An arginine on a helix of acylphosphatase from Planctomycetia marks the site studied here, meeting both the CDR1 and CDR3 loops of a nanobody binder. All structures and binding effects described here are computed, and none is measured.

The target sequence is: MAASSDGRGPRVDDRSRRVVVTYRGHVQGVGFRATAVHCARGLAVDGFVQNLPNGDVRMDVQGPRGDVDELMRRIGMEMSGRIDDTLVDPRDAMPPRNGFRIRY

The binder starts as: QLQLVESGGGLVQPGGSLRLSCEASGFTSSSNPYYWYRQAPGKQRELVAFILPSGFTDYADSVKGRFTISRDNAKNTVYLQMNSLRPEDTAIYYCVTSVRRRGRFEQYWGKGTPVTVSS

Here is the predicted structure of the unmutated complex.
Amino acid sequence: MAASSDGRGPRVDDRSRRVVVTYRGHVQGVGFRATAVHCARGLAVDGFVQNLPNGDVRMDVQGPRGDVDELMRRIGMEMSGRIDDTLVDPRDAMPPRNGFRIRY
Amino acid sequence: QLQLVESGGGLVQPGGSLRLSCEASGFTSSSNPYYWYRQAPGKQRELVAFILPSGFTDYADSVKGRFTISRDNAKNTVYLQMNSLRPEDTAIYYCVTSVRRRGRFEQYWGKGTPVTVSS
């Protein structure tokens, strides 16, 4: 059993984790941002997803590590084959933002 | 060999409906995303609706509530149901898909089907 109730107990992570993710590839004009927001449903994350002028998509997301990881997994599944490169940049936590949204 | 053929366009009065079809040959519709784009004369092409292999769909704000994209995997066909049509919906509508080959995206476009909404 690998749940938090196992005999050793996992380390307690105290706070939300924040990452800035850059997606490169054929990622604009293909519904990426709308798909990312859809993927965040049911996850305790806040932040945004945004098109960059250079053709990349940037996501700034904060939440429990499990939810952030699941969001990235879902996005990878939905956008399978469109993402050439994913750059993940950990950042210090910030006060929660209002939901997970498209930023223009 | 790999082709998208749109049909169902035409002339319709405001408030009317049209159903566009996009029949795919040479690929499996359930494995690829499909997009409807439109382009009016002198305007930039815009994404109208899309459907992903997962079944997730979304729409441009200008058509939400009026247009519905759907897919019939048995027929390798994608549809765009257009209700409550307005003159500003007048455009050539294109069916588009993409596939990854040798690590690169390749987009395939149909020839387009014209839609004119006019009284």

Numbering runs sequentially along each chain, following no antibody scheme. The binder's CDR3 faces that arginine, R82, and the target's H26, G81 and D84, while CDR2 covers the target's G31, A34, T35, H38 and E78. Each step edits the running best, initially the starting design.

The binder's Q107, in CDR3, rests against the target's H26. Does Q107H reduce binding to the target? Yes, it is predicted to reduce it sharply. No reliable binding pose emerges. A rigid ring may fit poorly where flexible glutamine sits.

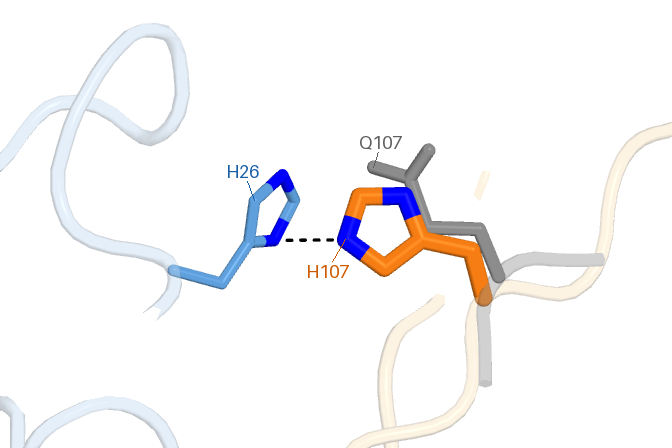
Q107H near the target's H26, with the old side chain gray, the new one orange and target residues blue. In every panel, a dashed line is a polar contact in that particular model; the text counts only contacts that most of the models share.

The binder's S54, in CDR2, hydrogen-bonds to the target's E78. How does S54N alter the interaction? The predicted interaction is greatly diminished. The binder's placement becomes uncertain. Asparagine can also donate a hydrogen bond, but its larger amide may not suit the spacing.

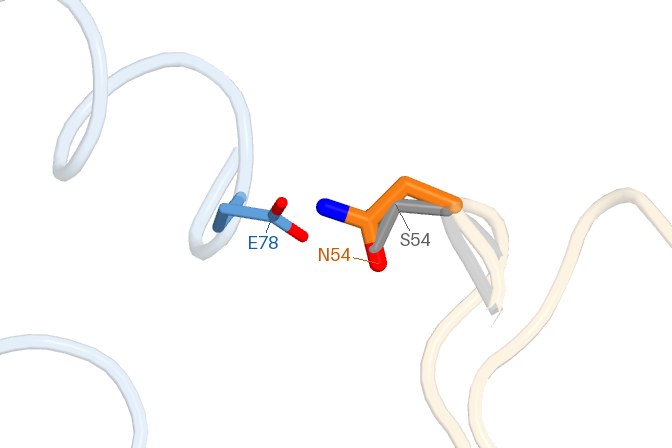
S54N laid onto the earlier design's pose, beside the target's E78.

S54E replaces the same serine facing the target's E78. Is binding tighter, looser or the same? Much looser, by prediction. Again there is no dependable pose. Glutamate probably crowds the spot and trades a hydrogen-bond donor for a repelling charge.

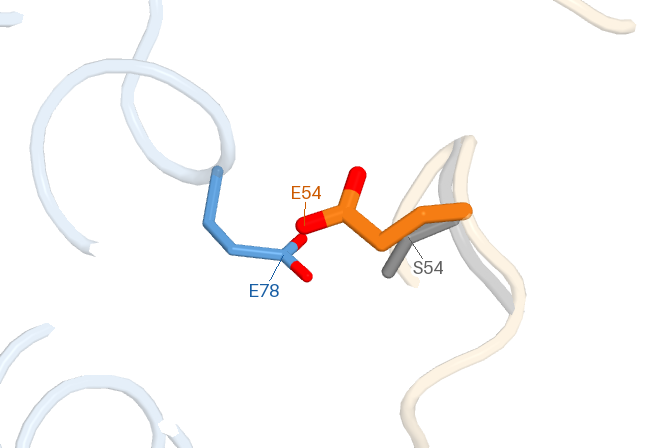
S54E laid onto the earlier design's pose, beside the target's E78.

The binder's F105, in CDR3, lies against the target's H26, G81 and R82. Does F105W reduce binding? Yes, computed binding falls steeply. The complex cannot be modelled with confidence. Tryptophan is still aromatic, but may be too bulky here.

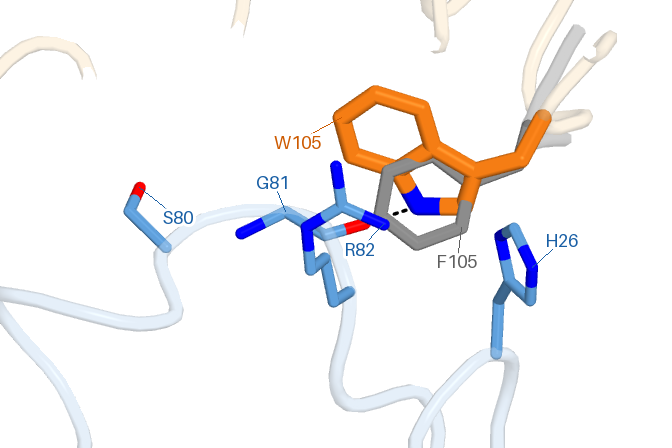
F105W among the target's H26, S80, G81 and R82.

The binder's L52, in CDR2, touches T35 on a target helix. How does L52G alter the interaction? The modelled interaction is much weaker. No clear pose remains. Removing the side chain likely leaves a gap and loosens the loop.

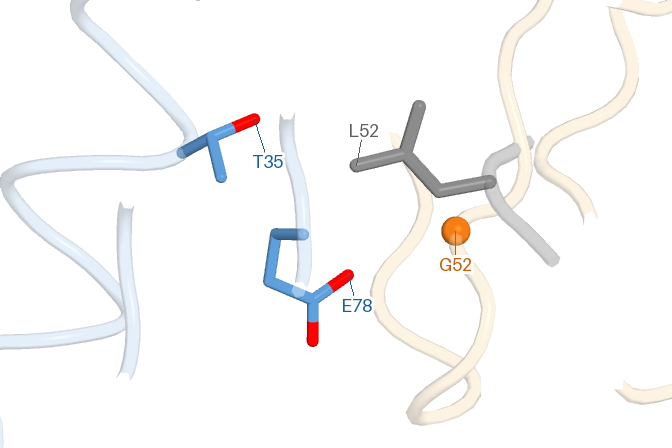
L52G with the target's T35 and E78.

L52D puts an acid in place of that leucine against the target's T35. Tighter, looser or the same? Far looser binding is expected. The docking is uncertain, plausibly because a charge is costly to bury, especially near the target's E78.

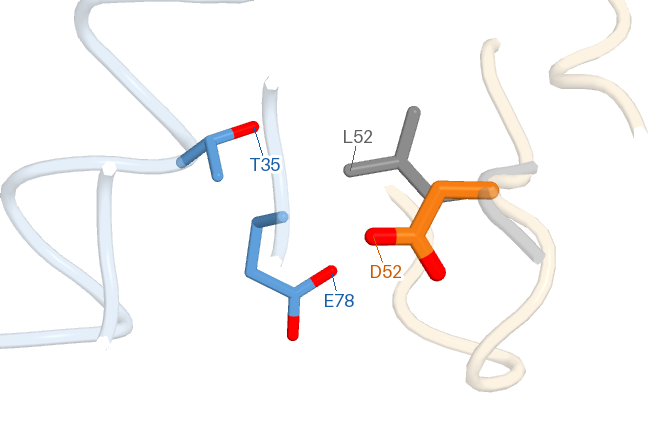
L52D laid onto the earlier design's pose, with the target's T35 and E78.

L52F offers the target's T35 an aromatic ring instead of leucine. Does it reduce binding? Yes, predicted binding drops heavily. No trustworthy pose results, suggesting that this position needs a particular shape as well as nonpolar character.

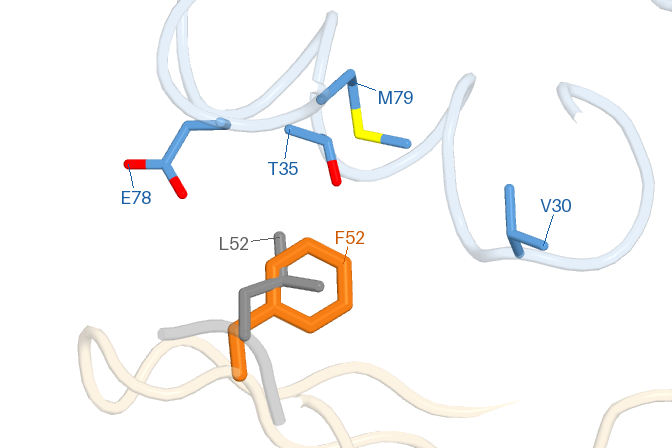
L52F with the target's V30, T35, E78 and M79.

The binder's S98, in CDR3, hydrogen-bonds to the target's R82. How does S98D alter the interaction? The predicted interaction is greatly enhanced. D98 forms a salt bridge with R82, although the binder's Y35 loses its hydrogen bond to the backbone of the target's V30. Pairing opposite charges likely outweighs that loss. S98D is carried forward in the running best.

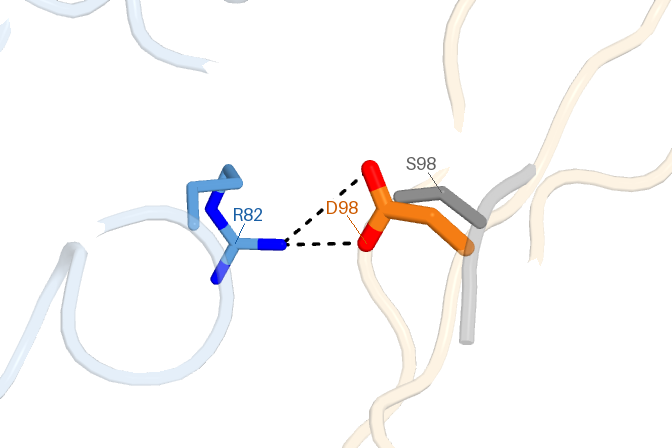
S98D beside the target's R82.

The binder's Y35, in CDR1, still leans on the target's V30. Is binding with Y35M tighter, looser or the same? Tighter, by prediction. M35 only grazes the target's R82, while the binder's L52 gains contact with the target's M79. Methionine's own contacts hardly explain the gain, though a slimmer side chain may let its neighbours settle. The running best becomes S98D/Y35M.

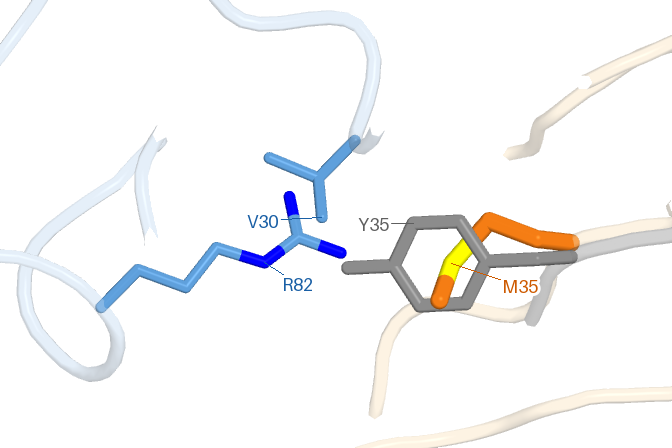
Y35M with the target's V30 and R82.

In this running best, the binder's F105 touches just the target's H26. Does F105P reduce binding? Yes, modelled binding declines greatly. P105 contacts the target's H26, G81, R82 and D84, and the binder's R100 gains hydrogen bonds to the target backbone at S80 and I83. However, the binder's L52 leaves the target's M79, and its F56 leaves the target's A34 and T35. CDR3 may draw closer at the expense of CDR2.

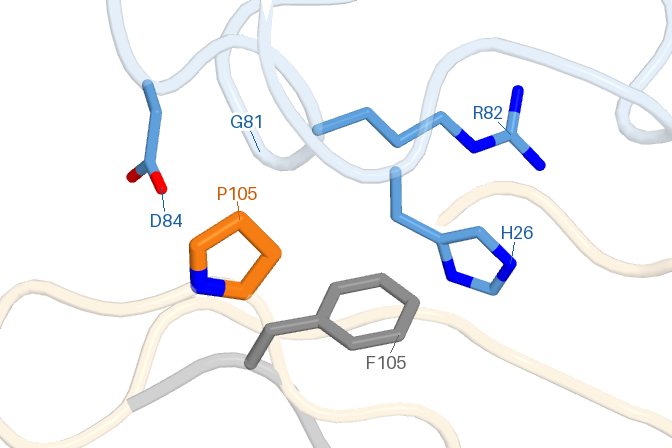
F105P with the target's H26, G81, R82 and D84.

The binder's R100, in CDR3, lies against the target's G81, hydrogen-bonds to its backbone and forms a salt bridge with the target's D84. How does R100Q alter the interaction? The computed interaction is severely diminished. The pose becomes unreliable, probably because the shorter, neutral glutamine cannot reproduce these links.

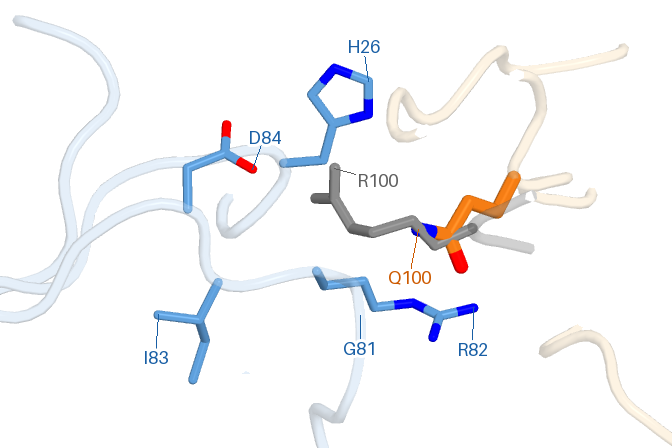
R100Q with the target's H26, G81, R82, I83 and D84.

The binder's F56, in CDR2, covers A34, T35 and H38 on a target helix. Is binding with F56N tighter, looser or the same? It is predicted to be much looser. No convincing complex emerges. A small polar amide is likely a poor substitute for a broad nonpolar ring.

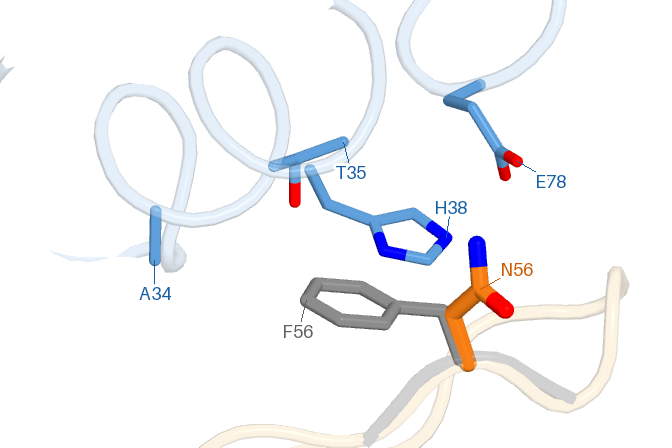
F56N laid onto the earlier design's pose, with the target's A34, T35, H38 and E78.

F105S removes the binder's ring from beside the target's H26. Does it reduce binding? Yes, a large reduction is predicted. S105 touches the target's R82 and hydrogen-bonds to its D84 through both side chain and backbone. The binder's M35 settles against R82, and its R100 bonds to the target backbone at I83. Yet the binder's L52 and F56 lose the same contacts as with proline, suggesting that new polar bonds do not repay lost CDR2 packing.

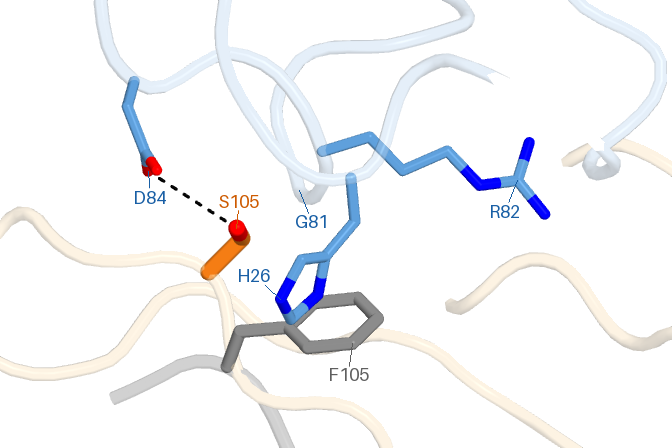
F105S with the target's H26, G81, R82 and D84.

F105I swaps that ring at the target's H26 for a branched nonpolar side chain. How does it alter the interaction? The expected interaction is far weaker. I105 touches the target's H26, G81 and R82, with nothing lost elsewhere, so the contacts do not explain the result.

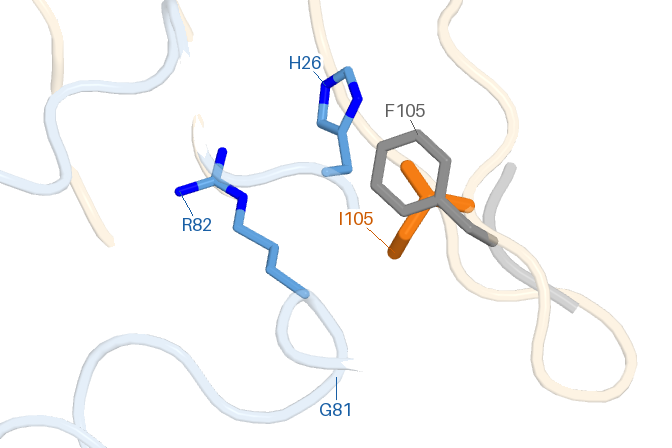
F105I with the target's H26, G81 and R82.

The binder's L52 now nestles against the target's T35, E78 and M79. Is binding with L52Y tighter, looser or the same? Much looser, as modelled. Y52 contacts the target's M79 and R82, hydrogen-bonding to R82 and the target backbone at V30. The backbone of the binder's S54 gains a bond to the target's E78, but the binder's D58 parts from the target's A34. Tyrosine seems to reach elsewhere, giving up leucine's fit at T35.

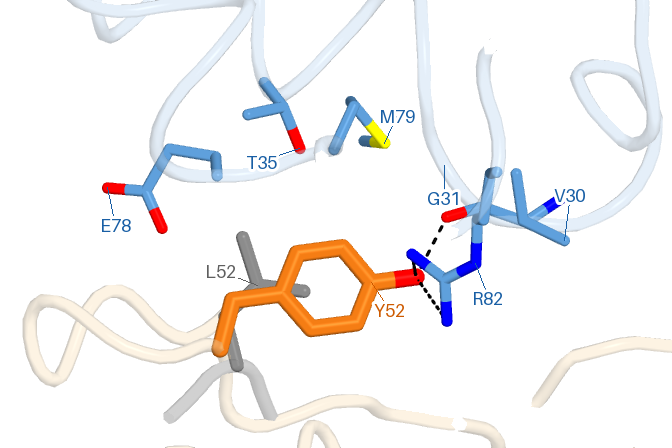
L52Y with the target's V30, G31, T35, E78, M79 and R82.

F56T replaces the binder's ring over the target's A34, T35 and H38. Does it reduce binding? Yes, predicted binding is greatly reduced. The binder cannot be placed reliably. Threonine is probably too short to span this patch.

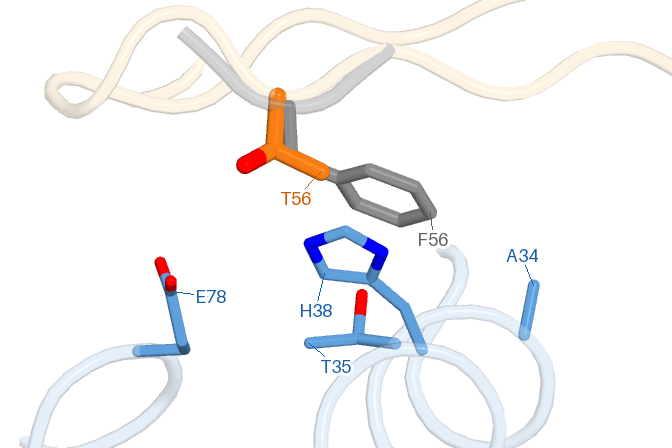
F56T laid onto the earlier design's pose, with the target's A34, T35, H38 and E78.

The binder's F50, in CDR2, sits on the target's G31 and A34. How does F50N alter the interaction? The computed interaction is much diminished. The pose is left in doubt. Such small target residues let a flat ring approach closely, and asparagine likely cannot fill that space.

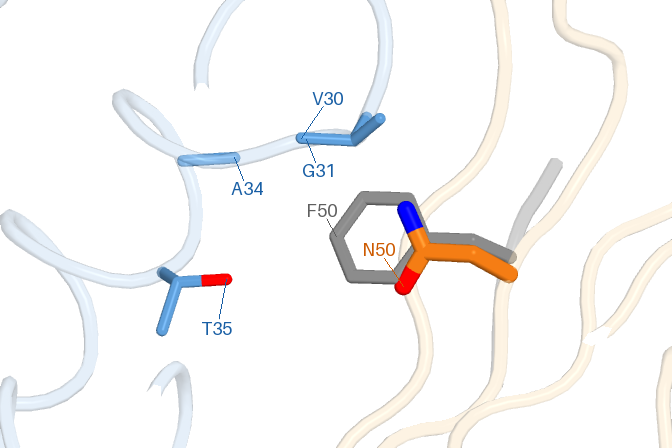
F50N with the target's V30, G31, A34 and T35.

R100K keeps a positive charge where the binder's arginine engages the target's G81 and D84. Tighter, looser or the same? Far looser, by prediction. K100 makes no lasting contact with the target. Charge alone seems insufficient without arginine's reach and its flat, hydrogen-bonding guanidinium group.

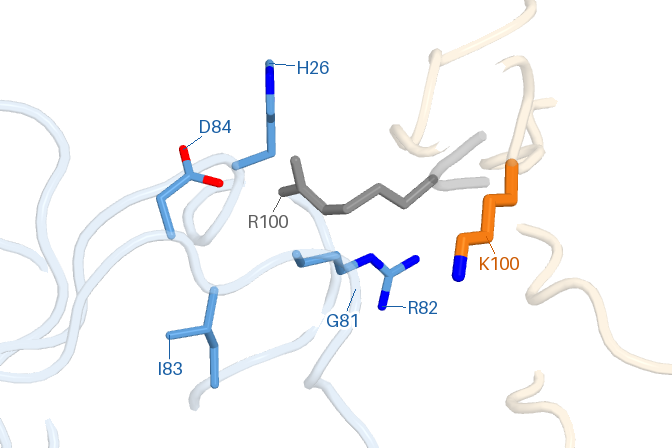
R100K with the target's H26, G81, R82, I83 and D84.

F56L keeps a nonpolar side chain where the binder's ring meets the target's A34, T35 and H38. Does it reduce binding? Yes, a steep loss is expected. There is no well-defined pose. As with asparagine and threonine, the missing feature is probably the broad aromatic face.

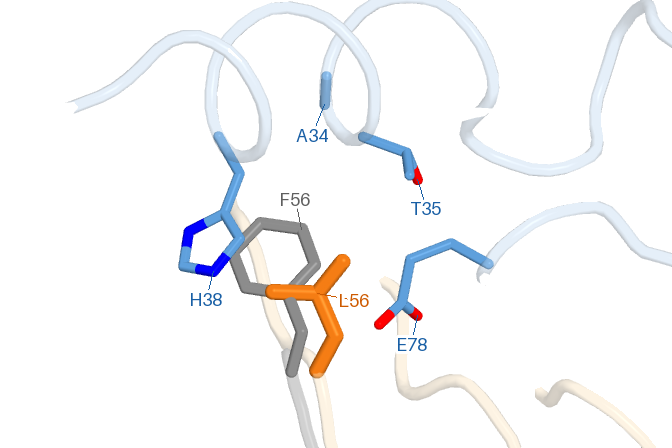
F56L with the target's A34, T35, H38 and E78.

The best design overall is S98D/Y35M, which has a confidently modelled interface and is predicted to bind far better than the start. Its sequence is: QLQLVESGGGLVQPGGSLRLSCEASGFTSSSNPYMWYRQAPGKQRELVAFILPSGFTDYADSVKGRFTISRDNAKNTVYLQMNSLRPEDTAIYYCVTDVRRRGRFEQYWGKGTPVTVSS

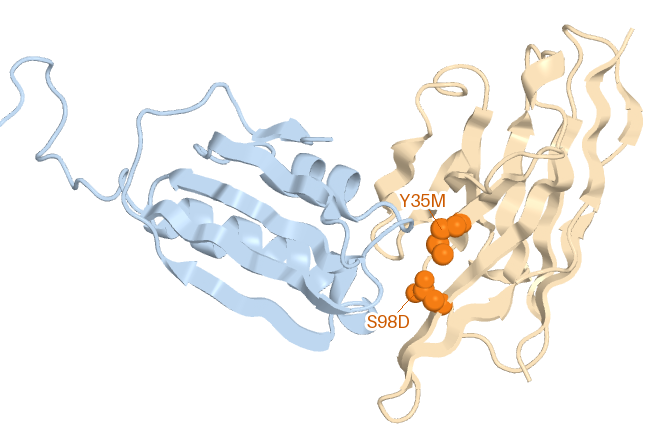
The whole final complex, with the target pale blue, the binder pale orange and the side chains changed by S98D/Y35M as orange spheres.

Against this target, the predictions favor matched charges in CDR3: an aspartate at binder position 98 for the target's R82, and an arginine at 100 for the target's D84 and G81 backbone. They also favor phenylalanine at 105, by the target's H26, over every alternative tried, and glutamine over histidine at 107. In CDR1 they prefer methionine to tyrosine at 35, perhaps through an indirect effect.

In CDR2 the predictions favor closely fitted shapes: phenylalanines at 50 and 56 over the target's G31, A34, T35 and H38, leucine at 52 against its T35, E78 and M79, and a small donor, serine, at 54 for its E78. They argue against removing those rings, enlarging 54, reshaping 52, or substituting lysine or glutamine at 100. They also warn against counting extra hydrogen bonds as progress when CDR2 packing is lost in exchange.